Side-chain replacements in a nanobody against an Andreprevotia Hpt domain

A glutamine stands beside a patch of leucines and methionines on the helical surface of our target, an Hpt domain-containing protein from Andreprevotia, offering hydrogen bonds at the edge of a greasy site. All structures and binding effects described here are computed, not measured.

The target sequence: MFDPREELASIEATFVQLQQLLGMDMRGELLEAYFVTQDECLKRLAQALYAANSNEAVEAAHKLKGAAAQLGAAHMSVLCSQVEQHARAGRLDEVRRQWPPMSELAGQLGQALKR

The starting nanobody, numbered sequentially rather than by an antibody scheme: QVQLQESGGGLVQAGGSLRLSCAASGTISSFYLMGWYRQAPGKERELVAGIFSSGLLLYADSVKGRFTISRDNAKNTVYLQMNSLKPEDTAVYYCAVIKQGESNIGELYQYWGQGTQVTVSS

Modelled complex:
């Protein structure tokens, strides 16, 4: 349950603060790094679920959580945290249930922020 | 609280080198950005170099190719190697750590060191 407008506003607030701190616009570099990481981690997570590899699911979720936090993508960060916790507990059926909303949010971020 | 201690400043002739260090204490294992700023007399504080927790690096145009930022995660320490120093590099250099809020990752909190003087003579 998330509002894509709230997620985009959180990301924008992060960019505004970074512009003030750095005196430079880091939007392009941060978005490029983020989407490379998002694509890698989602692929790793899907493969981990197929192979029932809970340790790899933990690692992929943890990495995406950090990248989302760096971007200011608060909802993605929360989803990744929940996936990480379930994977650590071996509850891969819960991880699979969270895949559709995570994949949908990832697509929405790509549509809104790429190019 | 995060406490920051800079070292390595001093007087050097133009063309020389200095290496600044910033040792951080407290809960720094989850930083957002660590970096170096400088302020010359009568000027605004400006970013020199930074490193995100992801490893992404950034440099001010005026120092590219001459300065290198790096970190030692085991020591919670960030370094600034300054080569080919110019009189224009004379300033107080400040270490900064930026953290995100625990409840609101859209909020950034700044922690600053006391500064270390770098003086480059011609």
């Amino acid at each position: 349950m998330f509002d894509p407008r709230e997620e985009l506003a959180s990301i924008e607030a992060t960019f505004v603060q970074l512009q003030q701190l750095l005196g430079m616009d880091m939007r392009g570099e941060l978005l490029e790094a983020y989407f490379v990481t998002q694509d890698e981690c989602l692929k790793r997570l899907a493969q981990a679920l197929y192979a029932a590899n809970s340790n790899e699911a933990v690692e992929a979720a943890h990495k995406l959580k950090g990248a989302a936090a760096q971007l200011g993508a608060a909802h993605m960060s929360v989803l990744c945290s929940q996936v990480e916790q379930h994977a650590r507990a071996g509850r891969l059926d819960e991880v699979r249930r969270q895949w559709p909303p995570m994949s949908e949010l990832a697509g929405q971020l790509g549509q809104a922020l790429k190019r | 609280q995060v406490q920051l201690q800079e070292s390595g400043g001093g007087l050097v002739q133009a063309g020389g080198s200095l290496r600044l260090s910033c040792a951080a204490s407290g809960t720094i294992s989850s930083f957002y950005l660590m970096g170096w700023y400088r302020q010359a007399p009568g000027k605004e504080r400006e970013l020199v170099a930074g490193i995100f927790s992801s490893g992404l690096l950034l440099y001010a145009d005026s120092v590219k190719g001459r300065f290198t930022i790096s970190r030692d995660n085991a020591k919670n320490t960030v370094y600034l190697q300054m080569n080919s120093l110019k009189p224009e590099d004379t300033a107080v250099y400040y270490c900064a750590v930026i953290k995100q809020g625990e409840s609101n990752i859209g909020e950034l909190y700044q922690y600053w060191g006391q500064g270390t003087q770098v003086t480059v003579s011609s």

That glutamine is target Gln70, met by binder Tyr32 from CDR1 and Phe52 and Ser54 from CDR2. The binder's framework residues Tyr37 and Leu47 face target Leu21, Leu22 and Met24, while CDR3 spans target Gln17, Leu18, Leu21 and Ala69 to Ala74. Each candidate is built on the current lead, initially this starting design.

1. My read on Leu108 to Pro is a probable loss in predicted affinity. This CDR3 leucine lies against target Gln17, Leu18 and Leu21, and its backbone hydrogen-bonds to Gln17. Proline, with a shorter reach and no amide hydrogen, keeps none of these contacts.

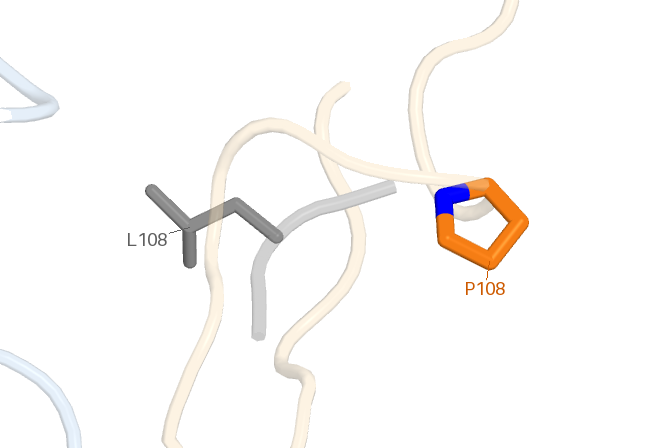
Leu108 to Pro, with the old binder laid onto the new pose, the old side chain gray and the new orange; target residues, blue in other close-ups, are too distant to draw. The close-ups each come from a single predicted structure, whose polar contacts are dashed; only those that persist from model to model count as bonds in the text.

2. Replacing Leu58 with Arg and Gln100 with Thr is predicted to compromise affinity. Arg58 adds a salt bridge to target Glu29, but Thr100 loses the hydrogen bond to target Ala69's backbone. Binder Phe52 and Ser54 also let go of target Gln70. Either replacement could be responsible.

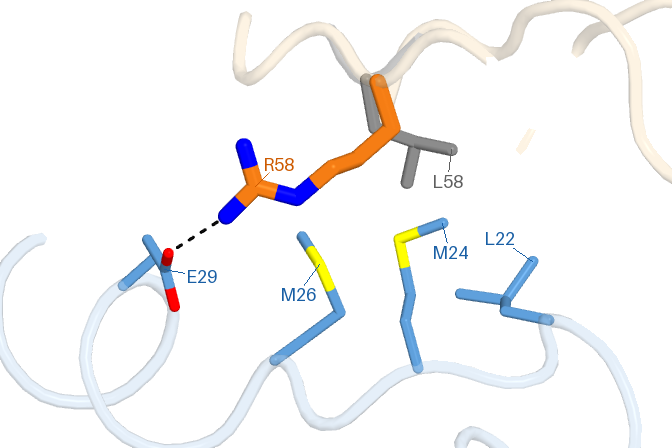
Leu58 to Arg, with target Leu22, Met24, Met26 and Glu29.

3. For Phe52 to Glu, we'd expect much weaker binding than the current lead's. The ring normally rests on target Leu30 and Gln70, and this candidate cannot be placed reliably. A carboxylate is probably unwelcome on that largely nonpolar surface, especially near target Glu29.

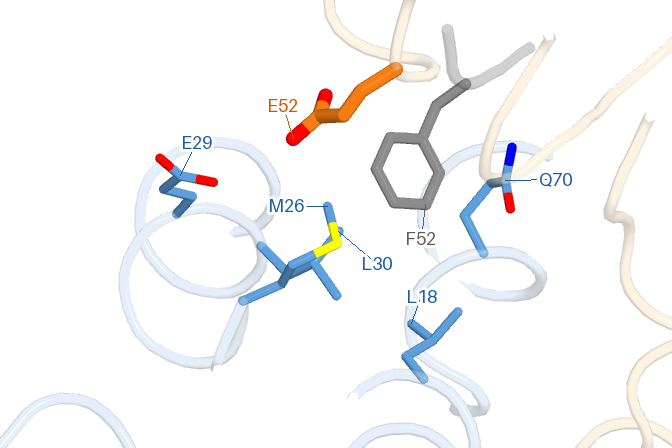
Phe52 to Glu, with target Leu18, Met26, Glu29, Leu30 and Gln70.

4. With Phe52 to Val and Leu108 to Ser, the computed change in binding is a large decrease. No dependable pose emerges. Shrinking both side chains presumably removes hydrophobic cover in two places, around target Leu30 and around target Leu18 and Leu21.

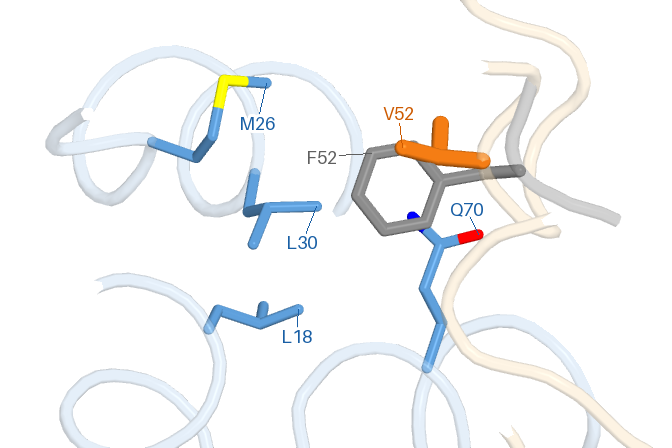
Phe52 to Val, laid onto the earlier design's pose, with target Leu18, Met26, Leu30 and Gln70.

5. Put simply, Tyr32 to Ala with Ser54 to Ala makes the modelled binder hold on far less tightly. Both original side chains hydrogen-bond to target Gln70, the tyrosine to its backbone, and the ring also covers target Leu18. Methyl groups cannot supply those bonds, which may be why the pose becomes uncertain.

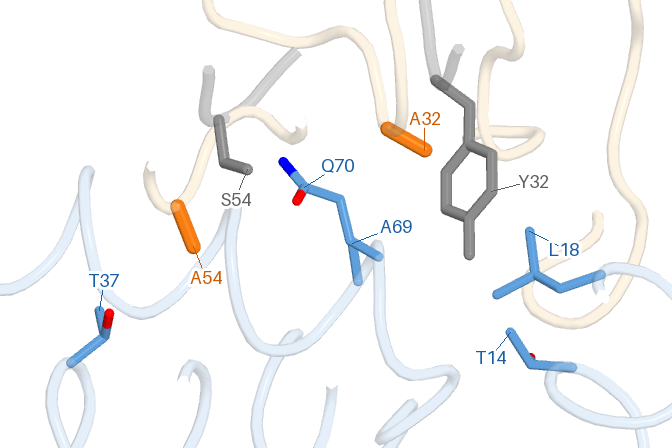
Tyr32 to Ala and Ser54 to Ala, with target Thr14, Leu18, Thr37, Ala69 and Gln70.

6. The predicted effect of Leu56 to Ser is about neutral, and the current lead stays. This CDR2 leucine only grazes target Met26, Glu29 and Leu30, and serine only grazes target Gln70, so little seems to be lost or gained.

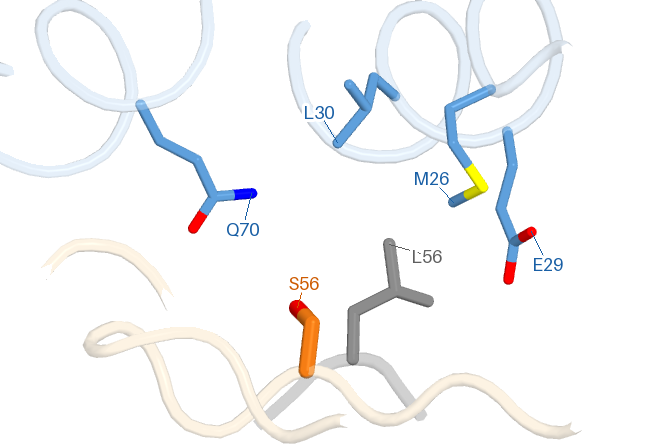
Leu56 to Ser, with target Met26, Glu29, Leu30 and Gln70.

7. I read Tyr32 to Ala with Gly106 to Pro as a likely loss in modelled affinity. Pro106 keeps the backbone hydrogen bond to target Gln17 and reaches target Ser10, but Ala32 leaves target Leu18 and scarcely meets Gln70. The pose shifts, and binder Ser54 and Gln100 lose their hydrogen bonds. I suspect the missing ring, though neither replacement is tested alone.

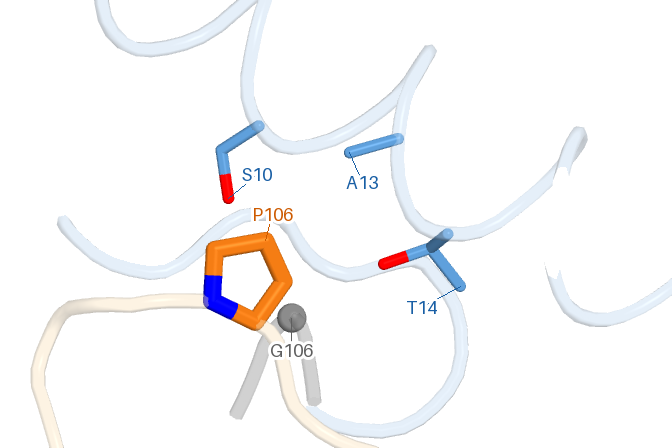
Gly106 to Pro, with target Ser10, Ala13 and Thr14.

8. The Leu56 to Arg replacement lowers predicted affinity. A marginal contact becomes a salt bridge with target Glu29, but binder Phe52 comes off target Leu30 and Gln70, and binder Ser54 loses its bond to Gln70. The same trade appears in candidate 2, suggesting that reaching for this glutamate pulls CDR2 out of position.

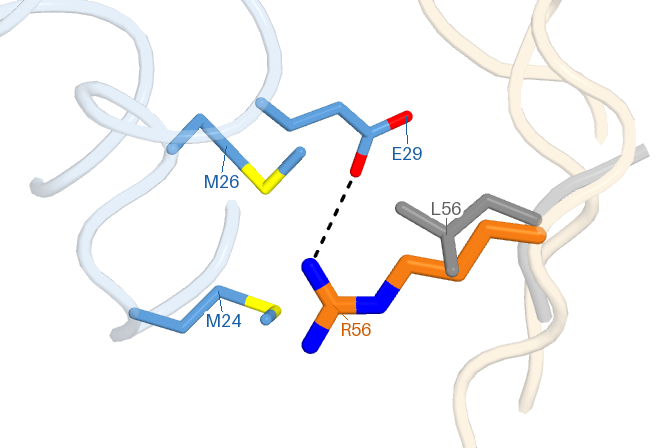
Leu56 to Arg, with the old binder laid onto the new pose, beside target Met24, Met26 and Glu29.

9. For Leu33 to Tyr, Leu56 to Ala, Leu58 to Met and Glu107 to Trp together, we'd expect weaker binding than the current lead's. Tyr33 settles against target Leu22, and Met58 spreads over target Leu22, Met24 and Met26. Ala56 has no steady partner, and Trp107 brushes target Gln17 as the glutamate does. These contacts don't explain the loss.

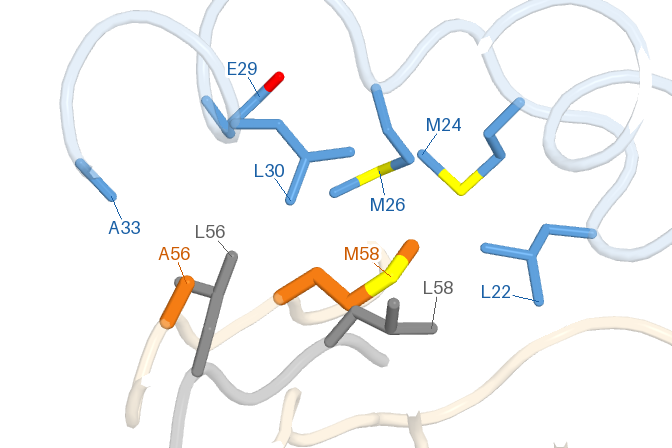
Leu58 to Met and Leu56 to Ala, with target Leu22, Met24, Met26, Glu29 and Leu30.

10. With Gly106 to Ser, the computed change in binding is an increase, and this candidate becomes the current lead. The backbone still hydrogen-bonds to target Gln17, and the new side chain meets target Ser10. Giving up a flexible glycine may also steady CDR3.

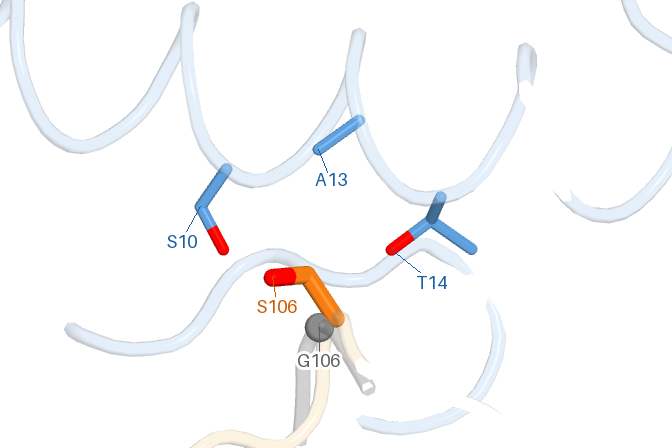
Gly106 to Ser, with target Ser10, Ala13 and Thr14.

11. In short, Ser30 to Asn with Phe31 to Ile makes the modelled binder hold on more tightly, and both join Ser106 in the current lead. Neither CDR1 position touches the target consistently, before or after. Binder Phe52 gains contact with target Met26, so the benefit may be indirect.

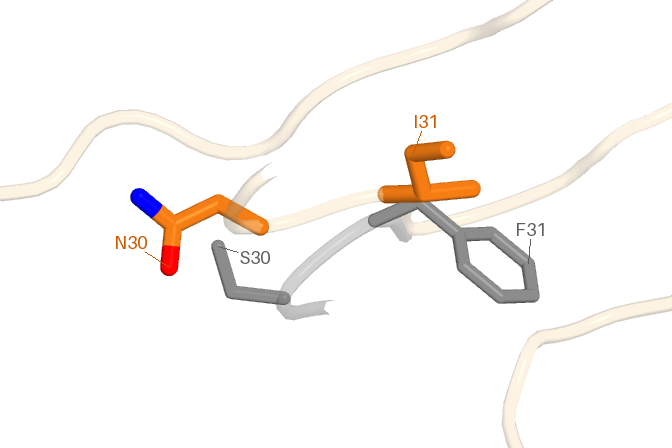
Ser30 to Asn and Phe31 to Ile, with no target residue near enough to draw.

12. The predicted effect of Tyr32 to Phe is strongly detrimental. The ring still lies on target Leu18 and Gln70, but without the hydroxyl it cannot hydrogen-bond to Gln70's backbone. New bonds to that glutamine, from binder Ser53 and from Phe32's own backbone, apparently don't compensate. With only one oxygen removed, this is good evidence that the hydroxyl matters.

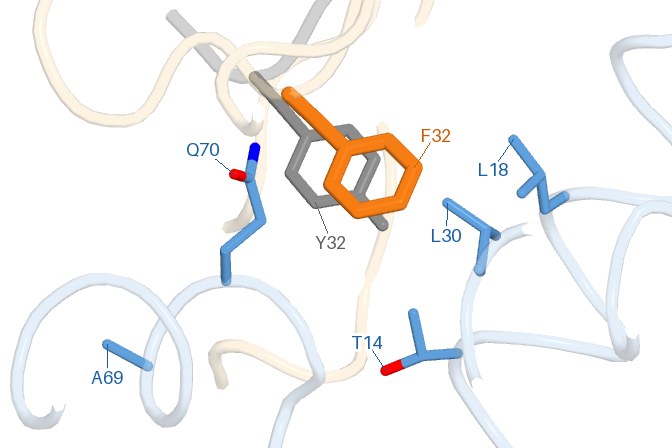
Tyr32 to Phe, with target Thr14, Leu18, Leu30, Ala69 and Gln70.

13. My read on Ile105 to Phe is probably no real difference in predicted affinity, so isoleucine stays. The ring keeps the contacts with target Ala69, Gly72 and Ala74 and extends to Ser77. Binder Leu108 meanwhile loses its backbone bond to target Gln17, perhaps cancelling the gain.

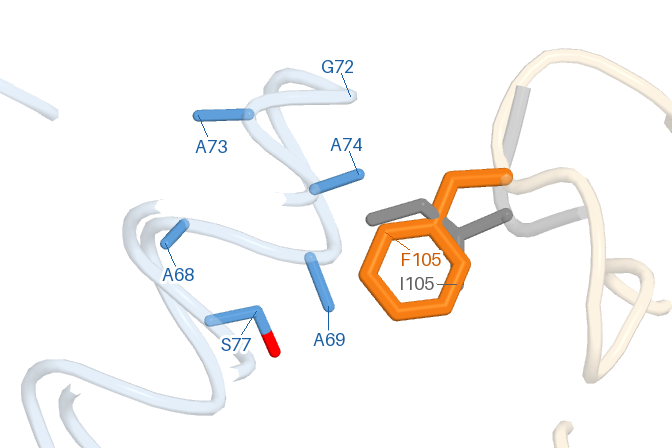
Ile105 to Phe, with target Ala68, Ala69, Gly72, Ala73, Ala74 and Ser77.

14. Together, Phe52 to Tyr, Ser54 to Asp, Leu58 to Gln and Ser106 to Asp are predicted to compromise affinity severely. There is no trustworthy pose to inspect. More polar groups facing target Met26 and Leu30, and new charges near target Gln70 and Gln17, could all be costly to bury, but I can't separate their effects.

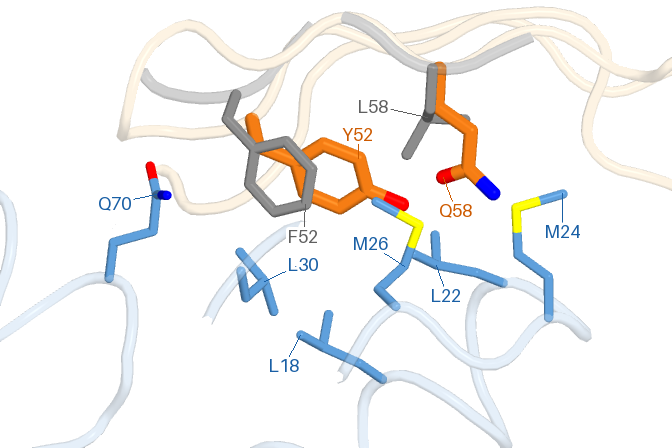
Phe52 to Tyr and Leu58 to Gln, laid onto the earlier design's pose, with target Leu22, Met24, Met26, Leu30 and Gln70.

15. For Phe52 to Val with Ser54 to Thr, we'd expect much weaker binding than the current lead's. Val52 still touches target Gln70 but falls short of Met26 and Leu30. Thr54 rests against that glutamine and now hydrogen-bonds to it through the binder's backbone. Losing the ring's reach seems a likely cause, though the threonine may contribute.

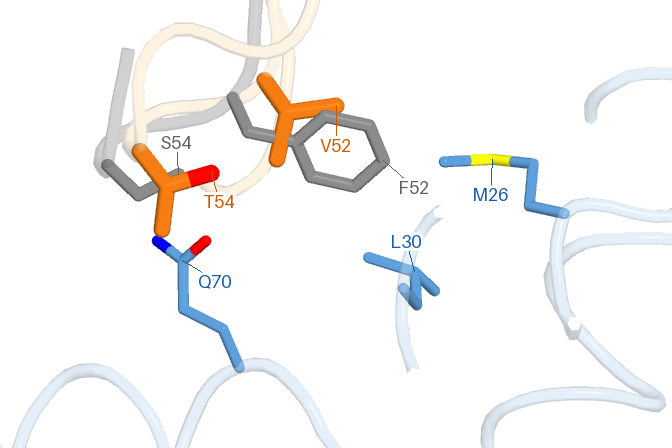
Phe52 to Val and Ser54 to Thr, with target Met26, Leu30 and Gln70.

16. The combined effect of Leu57 to Thr, Leu58 to Pro, Ser106 to Val and Gln110 to Ile is predicted to be favorable, and all four are kept. Pro58 touches target Met24 as well as Met26. Val106 retains the backbone bond to target Gln17 and leans on target Ser10. Ile110 gives target Leu21 a nonpolar partner, while binder position 57 stays out of contact. Better hydrophobic matching is plausible, but no single replacement can take the credit.

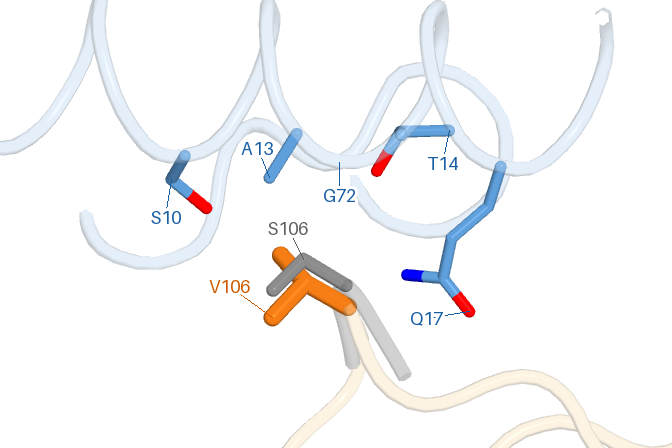
Ser106 to Val, with target Ser10, Ala13, Thr14, Gln17 and Gly72.

Candidate 16 is the best overall and is predicted to bind far better than the start. It carries Ser30 to Asn, Phe31 to Ile, Leu57 to Thr, Leu58 to Pro, Gly106 to Val and Gln110 to Ile, and its interface is modelled with confidence.

The final sequence: QVQLQESGGGLVQAGGSLRLSCAASGTISNIYLMGWYRQAPGKERELVAGIFSSGLTPYADSVKGRFTISRDNAKNTVYLQMNSLKPEDTAVYYCAVIKQGESNIVELYIYWGQGTQVTVSS

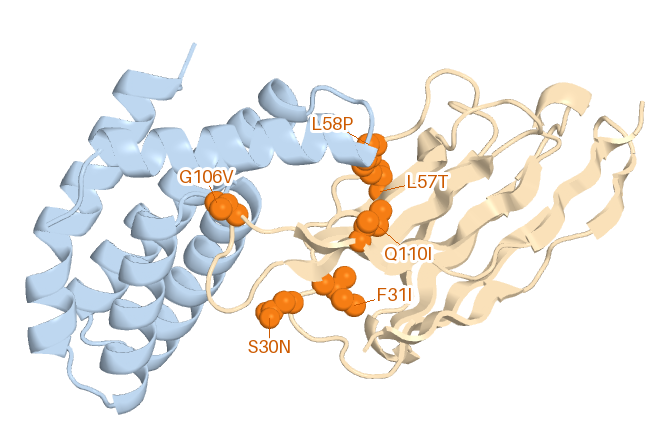
The final complex, with the target pale blue, the binder pale orange and the side chains that differ from the start as orange spheres.

The predictions favor a binder that surrounds target Gln70 and covers the neighbouring leucines and methionines. That means tyrosine at binder position 32, hydroxyl included, and phenylalanine at 52, reaching target Met26 and Leu30. Binder Leu108 supplies both hydrophobic packing and a backbone bond to target Gln17. Binder Ser54 and Gln100 add hydrogen bonds to target Gln70 and Ala69, though neither is tested alone.

Around this core there is more freedom. The models prefer serine to glycine at binder position 106, and favor valine there in combination with Thr57, Pro58 and Ile110. Position 105 accepts isoleucine or phenylalanine, and 56 accepts leucine or serine. The predictions argue against shrinking or charging position 52, putting proline at 108, or using a CDR2 arginine to reach target Glu29 at the expense of the contacts around Gln70.